A binder for this site has to cover exposed hydrocarbon without stranding the polar groups beside it. The target, an acyl-CoA thioesterase from a Deltaproteobacteria bacterium, presents helices, strands and a loop in which aromatic and aliphatic side chains mingle with charges and backbone hydrogen-bonding groups. The binder is a nanobody. All structures and binding effects described here are computed, and none has been measured.

Target sequence: MASDPVFRRSRVIGDAEIDELGHVNNVVWVQLVMQLAGAHSRAVGLDFAAYRGLGGIYVVRRHELDYLQPAFPHDEILEETWIAEMRGARTLRRARFTRKSDGARLLESTSHWAFVDFVTQRPRRLPAQVLARFRVWEEPTP

Starting nanobody: QVQLQESGGGLVQAGGSLRLSCAASGNISSIDPMGWYRQAPGKEREFVAAIFEGGGTLYADSVKGRFTISRDNAKNTVYLQMNSLKPEDTAVYYCASIQGLYWGQGTQVTVSS

Modelled complex:
């Protein structure tokens, strides 16, 4: 069966992710986006050991986050991410976070990643090993 | 909410040792390799060492065998043990979360001859 281009997992919002206003802090969303990206990378066999062996790693250059609705303690969240583009040293990643109880879209993001040499911190072309592991796909627009 | 706080810098004689600490807030160290960079006056910032989830390490050639990076996951803290220090090691040392590009404010290390 053809693999789904979208990596999915679920999580429950814990109290440690809640700020003084009683919902997930906007800065914590950046952490959740990065955790989801890491989980996807590990699932396709690109863990930190693999990147170390390649002599380079993805570094985030830009996050674009749309904060659509708040998330609250104990919400169960469907997390989804996919690779929209891989070109040169650059990768474009989308993510979407949905509350399972009511289908509310909580956060959508686009993250701009560059593959860089560990030592020099300068961009490198994506290694063949990286290109081979990720499926590139973009969600159709209406 | 991601903050990196370095400590442990100071003045030390050549041949001496220092241990730098980097306390990280949040989950950053569990999902991002952590590292140390340094910048001497008038020079570009350069890589010193990195530690990865799972314990793998990487060192600049200039510090191999003298510096050791380590991590305490329970404290979300990364350490740099610097032995056999040389005047050439004099710099501001920065802790970094390598993928997220978060940087601390730096701690000065000065090695007197």

Numbering runs sequentially along each chain, not by an antibody scheme. Mutations are always in the nanobody, and each mutant is built on and compared with the current lead, initially the starting design.

## Mutant 1: positions 52 and 57

p.Phe52Leu and p.Thr57Ala both alter CDR2, where Phe52 lies against target Phe48, Arg52 and Phe118, and Thr57 grazes target Arg52. The mutant is predicted to bind worse and is dropped. It has no reliable modelled placement. Losing a ring between two target aromatics may be the cost, though the mutations are not tested separately.

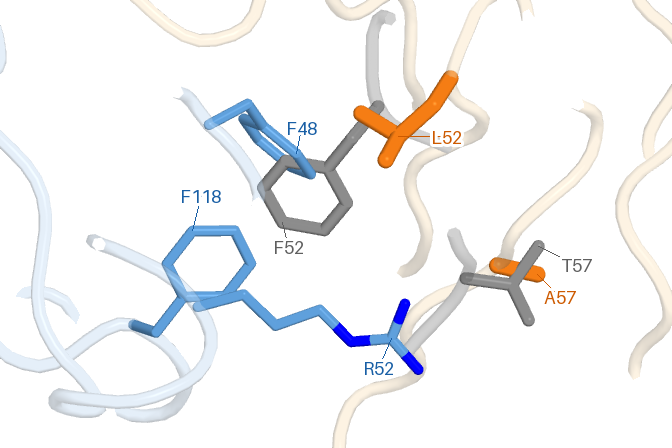
p.Phe52Leu and p.Thr57Ala near target Phe48, Arg52 and Phe118, with old side chains gray, new ones orange and target residues blue. The close-ups each come from a single predicted structure, whose polar contacts are dashed; only those that persist from model to model count as bonds in the text.

## Mutant 2: positions 59 and 100

p.Tyr59Gly removes a CDR2 ring with no consistent target contact, while p.Gly100Thr adds a side chain in CDR3, where glycine only brushes target Val60. Computed binding goes up, making this the current lead. Thr100 now meets target Met34, and Gly59 remains out of steady contact. The added packing is a plausible cause, but either mutation could contribute.

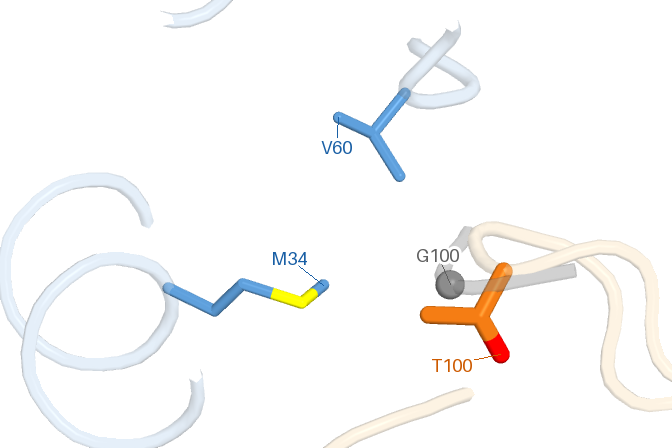
p.Gly100Thr with target Met34 and Val60.

## Mutant 3: position 33

p.Pro33Leu replaces a CDR1 proline that rests on target Phe48. Predicted affinity decreases sharply, so proline stays. The binding mode becomes uncertain. Leucine is also hydrophobic, which suggests that proline's compact shape or its restraint on the backbone is what counts.

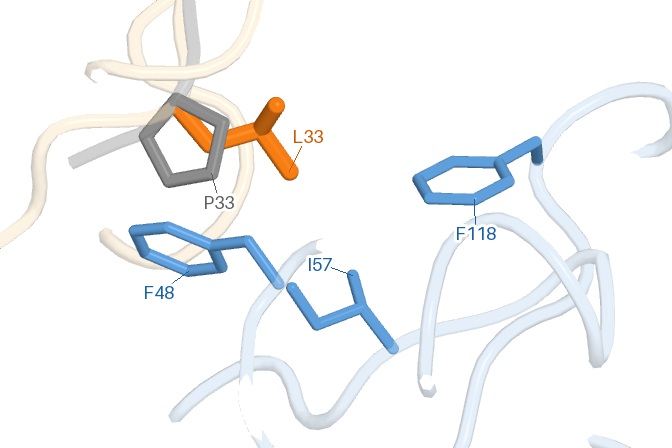
p.Pro33Leu with target Phe48, Ile57 and Phe118.

## Mutant 4: positions 31 and 33

p.Ile31Val shortens a CDR1 side chain touching target Gln31 and Met34, and p.Pro33Ser replaces the ring beside target Phe48. This pair is predicted to bind much worse and is discarded. No dependable complex emerges. Both mutations remove nonpolar surface, and serine may also loosen the loop.

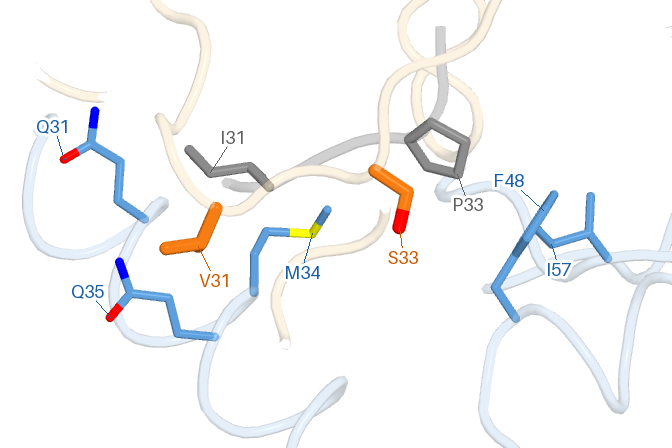
p.Ile31Val and p.Pro33Ser with target Gln31, Met34 and Phe48.

## Mutant 5: CDR1 again

p.Ile31Phe puts a ring at the contact with target Gln31 and Met34, while p.Pro33Gly removes the side chain facing target Phe48. Computed binding goes down steeply, and the lead is unchanged. The placement is again unresolved. Losing Pro33 is common to all three CDR1 mutants, so these results say little about Ile31 itself.

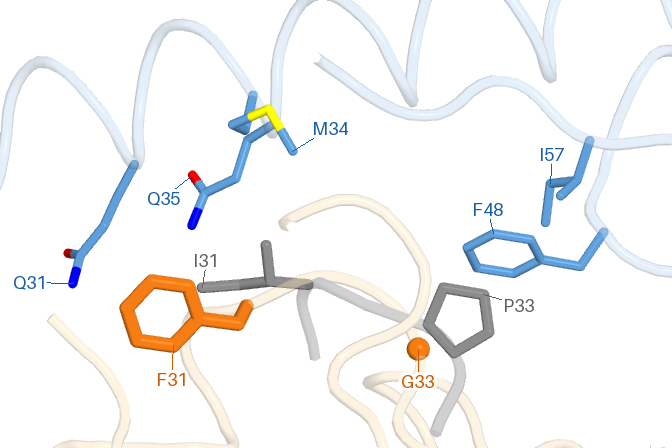
p.Ile31Phe and p.Pro33Gly with target Gln31, Met34 and Phe48.

## Mutant 6: position 56

p.Gly56His adds an imidazole in CDR2, where glycine skims target Arg52. Predicted affinity decreases, and the mutation is not kept. Without a trustworthy structure the cause is unclear, although histidine may sit poorly beside the arginine in this arrangement.

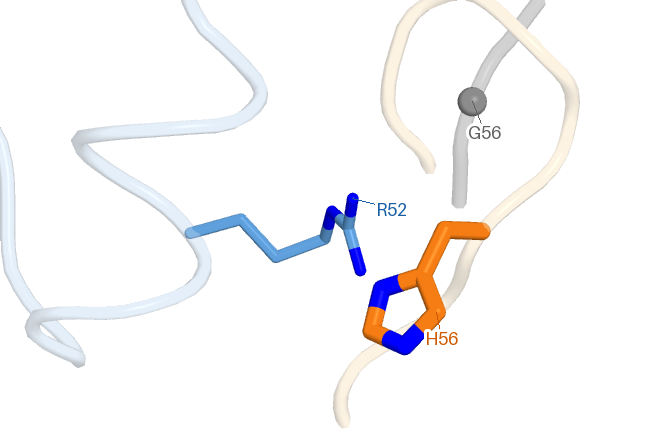
p.Gly56His with target Arg52.

## Mutant 7: position 58

p.Leu58Glu places a negative charge in CDR2, where leucine leans on target Arg52 and Phe118. The mutant is predicted to bind better and becomes the current lead.

Glu58 forms a salt bridge with target Arg52 and lies against target Phe48 and Ala49. The whole nanobody also shifts. Its Phe47 gains target Phe48 and Arg52, and its Asn27 reaches target Val27, while its Phe52 leaves target Arg52 and Phe118 and its Tyr37 stops packing against target Gln121. Charge pairing probably drives the gain, though the rearrangement may share in it.

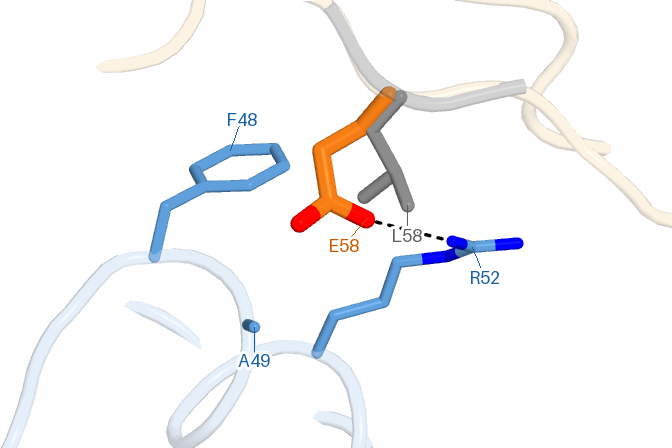
p.Leu58Glu with target Phe48, Ala49 and Arg52, the old binder laid onto the new pose.

## Mutant 8: positions 50 and 98

p.Ala50Arg in CDR2 and p.Ile98Phe in CDR3 enlarge two residues that both contact target Phe48. Computed binding drops a long way, and neither is retained. No convincing complex is found. Crowding around the target ring is a likely explanation, as is burying a charge near target Arg52.

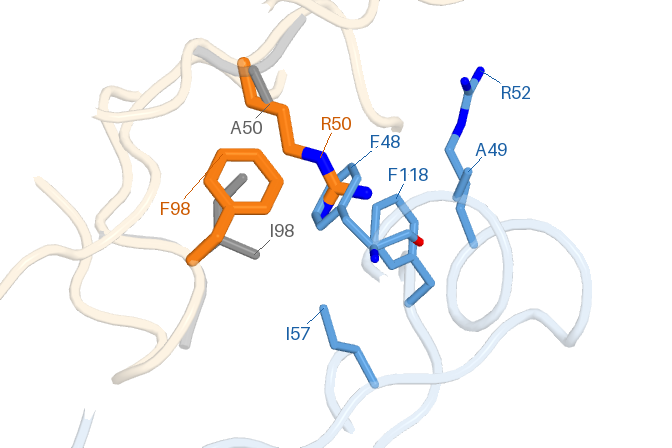
p.Ala50Arg and p.Ile98Phe with target Phe48, Ala49 and Arg52, the variant laid onto the earlier design's pose.

## Mutant 9: position 99

p.Gln99Met changes a CDR3 residue that touches target Ile57, hydrogen-bonds to the backbone of target Tyr58 and pairs backbone to backbone with target Val60. Predicted affinity decreases greatly, so glutamine stays. The mutant cannot be placed reliably. Methionine is similar in length but lacks the amide, which points to the hydrogen bond with target Tyr58 as the important loss.

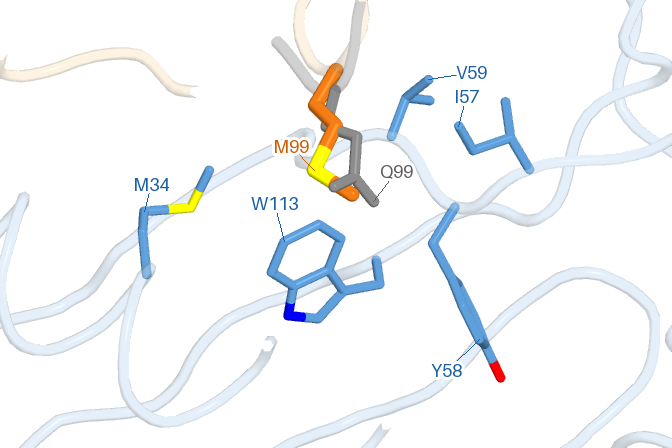
p.Gln99Met with target Ile57, Tyr58, Val59 and Trp113.

## Mutant 10: positions 56 and 100

p.Gly56Tyr adds a ring at a position now without steady contact, and p.Thr100Val swaps a hydroxyl for a methyl where threonine lightly touches target Met34 and Val60. Predicted affinity increases, and both mutations enter the current lead.

Val100 settles against target Val60, and Tyr56 just reaches target Ala49. Nanobody Arg45 gains target Val119, while nanobody Asn27 loses target Val27. Valine plausibly suits its nonpolar neighbour, but the credit cannot be divided. Position 56 evidently can hold a ring in this shifted arrangement.

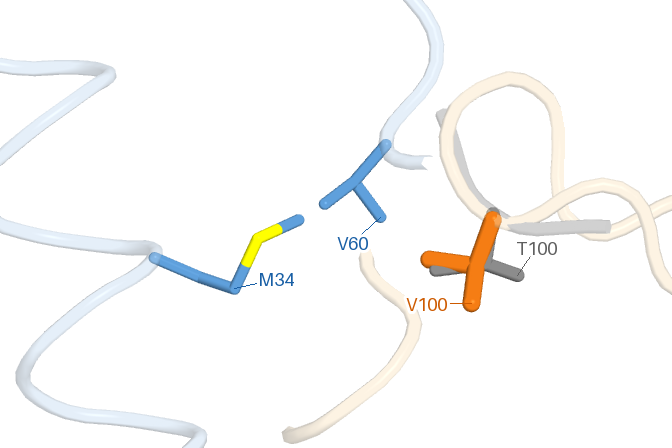
p.Thr100Val with target Met34 and Val60.

## Mutant 11: positions 30 and 100

p.Ser30Lys lengthens a CDR1 residue at the edge of target Gln31, and p.Val100Thr restores the hydroxyl beside target Val60. The result is predicted to bind far worse and is set aside. Lys30 grazes target Gln31 and Gln35, and Thr100 still meets target Val60. Nanobody Ile31 gains target Gln31, while nanobody Arg45 loses target Val119. These modest changes do not explain so large a drop.

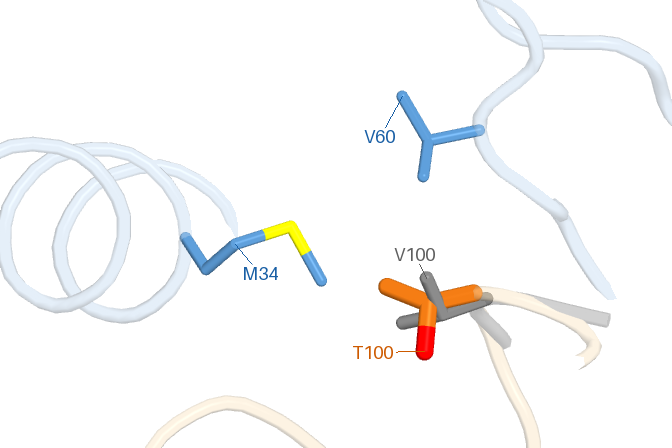
p.Val100Thr with target Met34 and Val60.

## Mutant 12: positions 98 and 99

p.Ile98Ala trims a contact with target Phe48, and p.Gln99Phe replaces the residue bonded to the backbone of target Tyr58 and Val60. Computed binding goes down heavily, leaving the lead as it was. The model offers no firm placement. Losing the amide could suffice, as methionine suggests, and alanine may add a cavity.

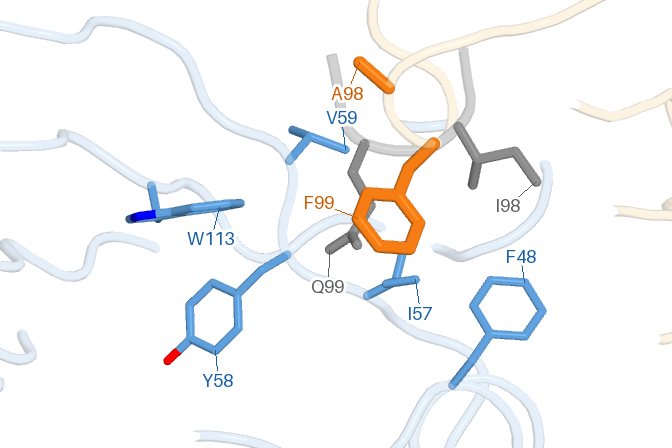
p.Ile98Ala and p.Gln99Phe with target Phe48, Ile57 and Tyr58, the variant laid onto the earlier design's pose.

## Mutant 13: position 100

p.Val100Ile adds one carbon to the side chain resting on target Val60. It is predicted to bind worse, so valine remains. Isoleucine keeps the same partner and gains no other, hinting that valine already fills the available space.

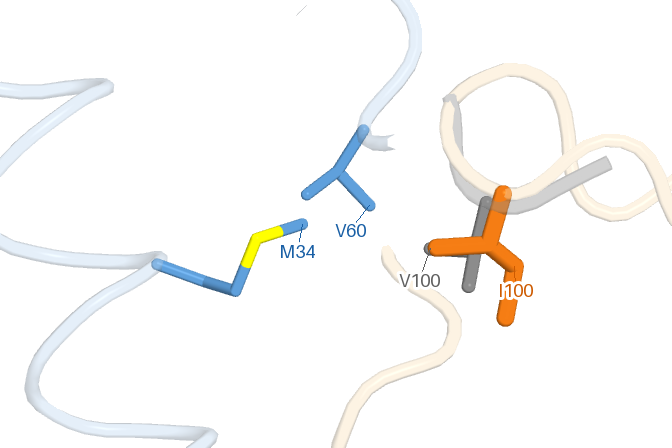
p.Val100Ile with target Met34 and Val60.

## Mutant 14: positions 52 and 59

p.Phe52Gly strips a ring from target Phe48, and p.Gly59Ser adds a small side chain at the fringe of target Arg52. Predicted affinity decreases, and the pair is rejected.

Gly52 makes no lasting contact, and Ser59 stays marginal. On the nanobody, Glu53 gains a salt bridge to target Arg42 and Tyr56 closes on target Ala49, but Phe47, Arg45 and Glu58 lose target Phe48, Val119 and Ala49, respectively. The new contacts apparently cannot make up for poorer coverage of target Phe48.

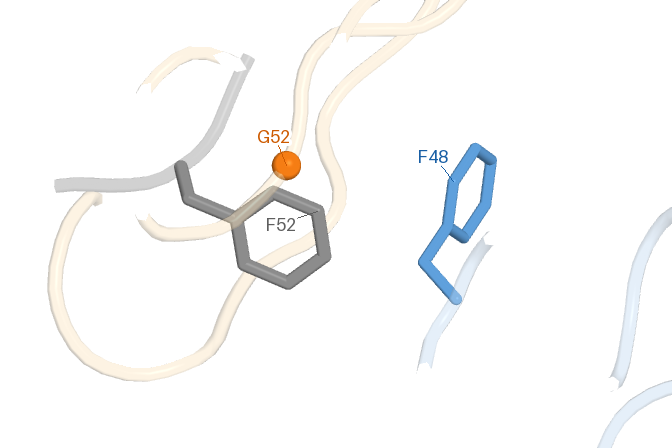
p.Phe52Gly with target Phe48.

## Mutant 15: positions 58 and 101

p.Glu58Asp shortens the acid that pairs with target Arg52 and touches target Phe48 and Ala49. p.Leu101Met alters a CDR3 residue against target Val59, Arg61 and Gln121. Computed binding goes up, and this becomes the current lead.

Asp58 keeps the salt bridge and target Phe48 but releases target Ala49, and Met101 keeps target Val59 and Gln121 but leaves target Arg61. The backbone of nanobody Gly59 now hydrogen-bonds to target Arg52. The shorter acid may draw the arginine closer, although methionine could also contribute.

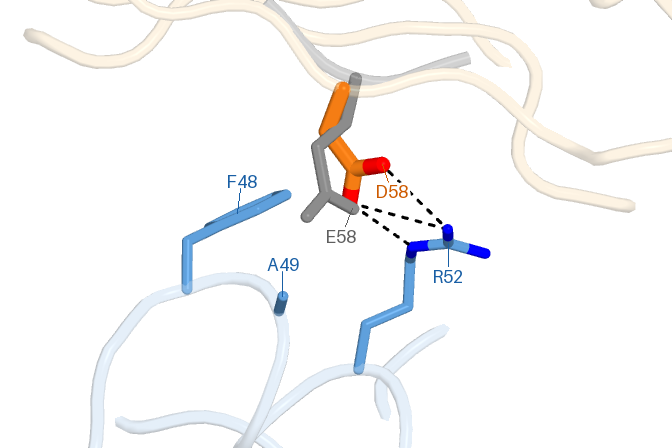
p.Glu58Asp with target Phe48, Ala49 and Arg52.

## Mutant 16: position 99 again

p.Gln99Trp puts an indole in place of the glutamine that contacts target Ile57, Tyr58 and Val60. The mutant is predicted to bind much worse and is not carried forward.

Trp99 reaches target Met34, Gly38 and Trp113 and keeps the backbone pairing with target Val60, but the bond to target Tyr58 is gone. Nanobody Glu53 gains target Gln35 and Arg42, while nanobody Tyr37 and Arg45 lose their hydrogen bonds to the backbone of target Phe118 and Val119. Extra nonpolar contact seems a poor trade for these bonds.

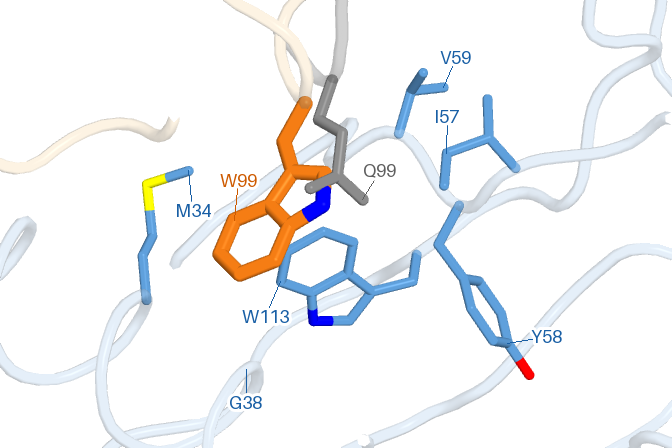
p.Gln99Trp with target Met34, Gly38, Tyr58 and Trp113.

## Mutant 17: positions 29 and 98

p.Ser29Leu enlarges a CDR1 residue that brushes target Gln31, and p.Ile98Arg brings a charge to the contact with target Phe48. Predicted affinity falls steeply, so both are discarded. The complex is poorly defined. Arginine in a nonpolar contact is the likelier culprit, though leucine is not cleared.

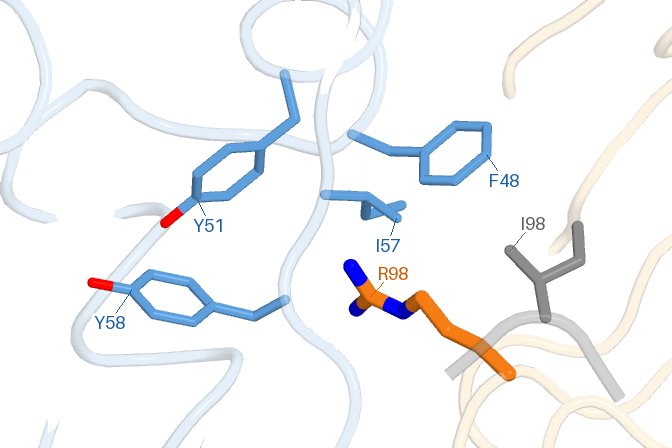
p.Ile98Arg with target Phe48, Tyr51, Ile57 and Tyr58.

## Mutant 18: positions 58 and 98

p.Asp58Phe replaces the partner of target Arg52, and p.Ile98Leu moves a branch point; both original residues touch target Phe48. Computed binding goes down substantially, and the lead stands. No credible placement results. Phenylalanine cannot form the salt bridge, which may explain the loss without any effect from leucine.

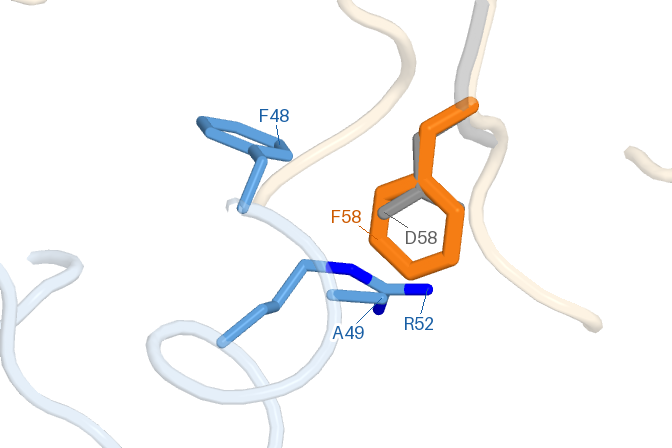
p.Asp58Phe with target Phe48, Ala49 and Arg52, the variant laid onto the earlier design's pose.

## What this target wants

The best design is mutant 15, carrying p.Gly56Tyr, p.Leu58Asp, p.Tyr59Gly, p.Gly100Val and p.Leu101Met. It is predicted to bind far better than the start, with moderate confidence in the modelled interface.

Final nanobody: QVQLQESGGGLVQAGGSLRLSCAASGNISSIDPMGWYRQAPGKEREFVAAIFEGGYTDGADSVKGRFTISRDNAKNTVYLQMNSLKPEDTAVYYCASIQVMYWGQGTQVTVSS

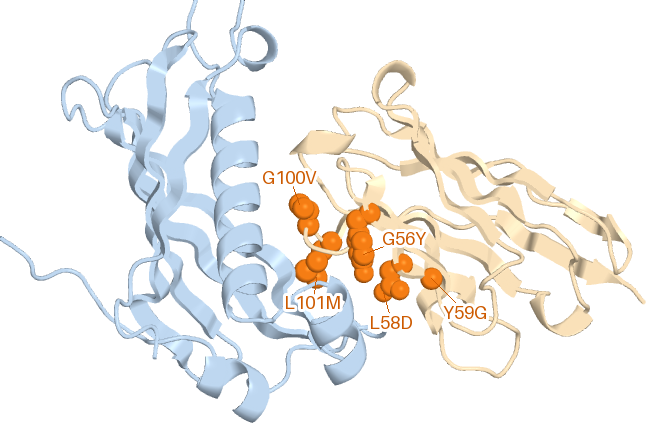
The final complex, with the target pale blue, the binder pale orange and side chains that differ from the start as orange spheres.

The predictions favor a close-fitting, largely nonpolar cradle for target Phe48, formed by nanobody Phe47, Ala50, Phe52, Tyr56 and Ile98. Beside it, they favor an acid at nanobody position 58 to pair with target Arg52, supported by the backbone of Gly59.

Along the target strand, they favor nanobody Gln99 for its hydrogen bond to the backbone of target Tyr58, a compact valine at 100 against target Val60, and a nonpolar residue at 101 against target Val59. Framework Tyr37, Arg45 and Trp103 complete the modelled interface by hydrogen-bonding to target Phe118, Val119 and Gln121.

The predictions argue against replacing nanobody Pro33, making position 99 hydrophobic, enlarging Val100 or removing the charge at 58. They also favor leaving nanobody Phe52 and Ile98 alone, though those were only changed alongside other residues.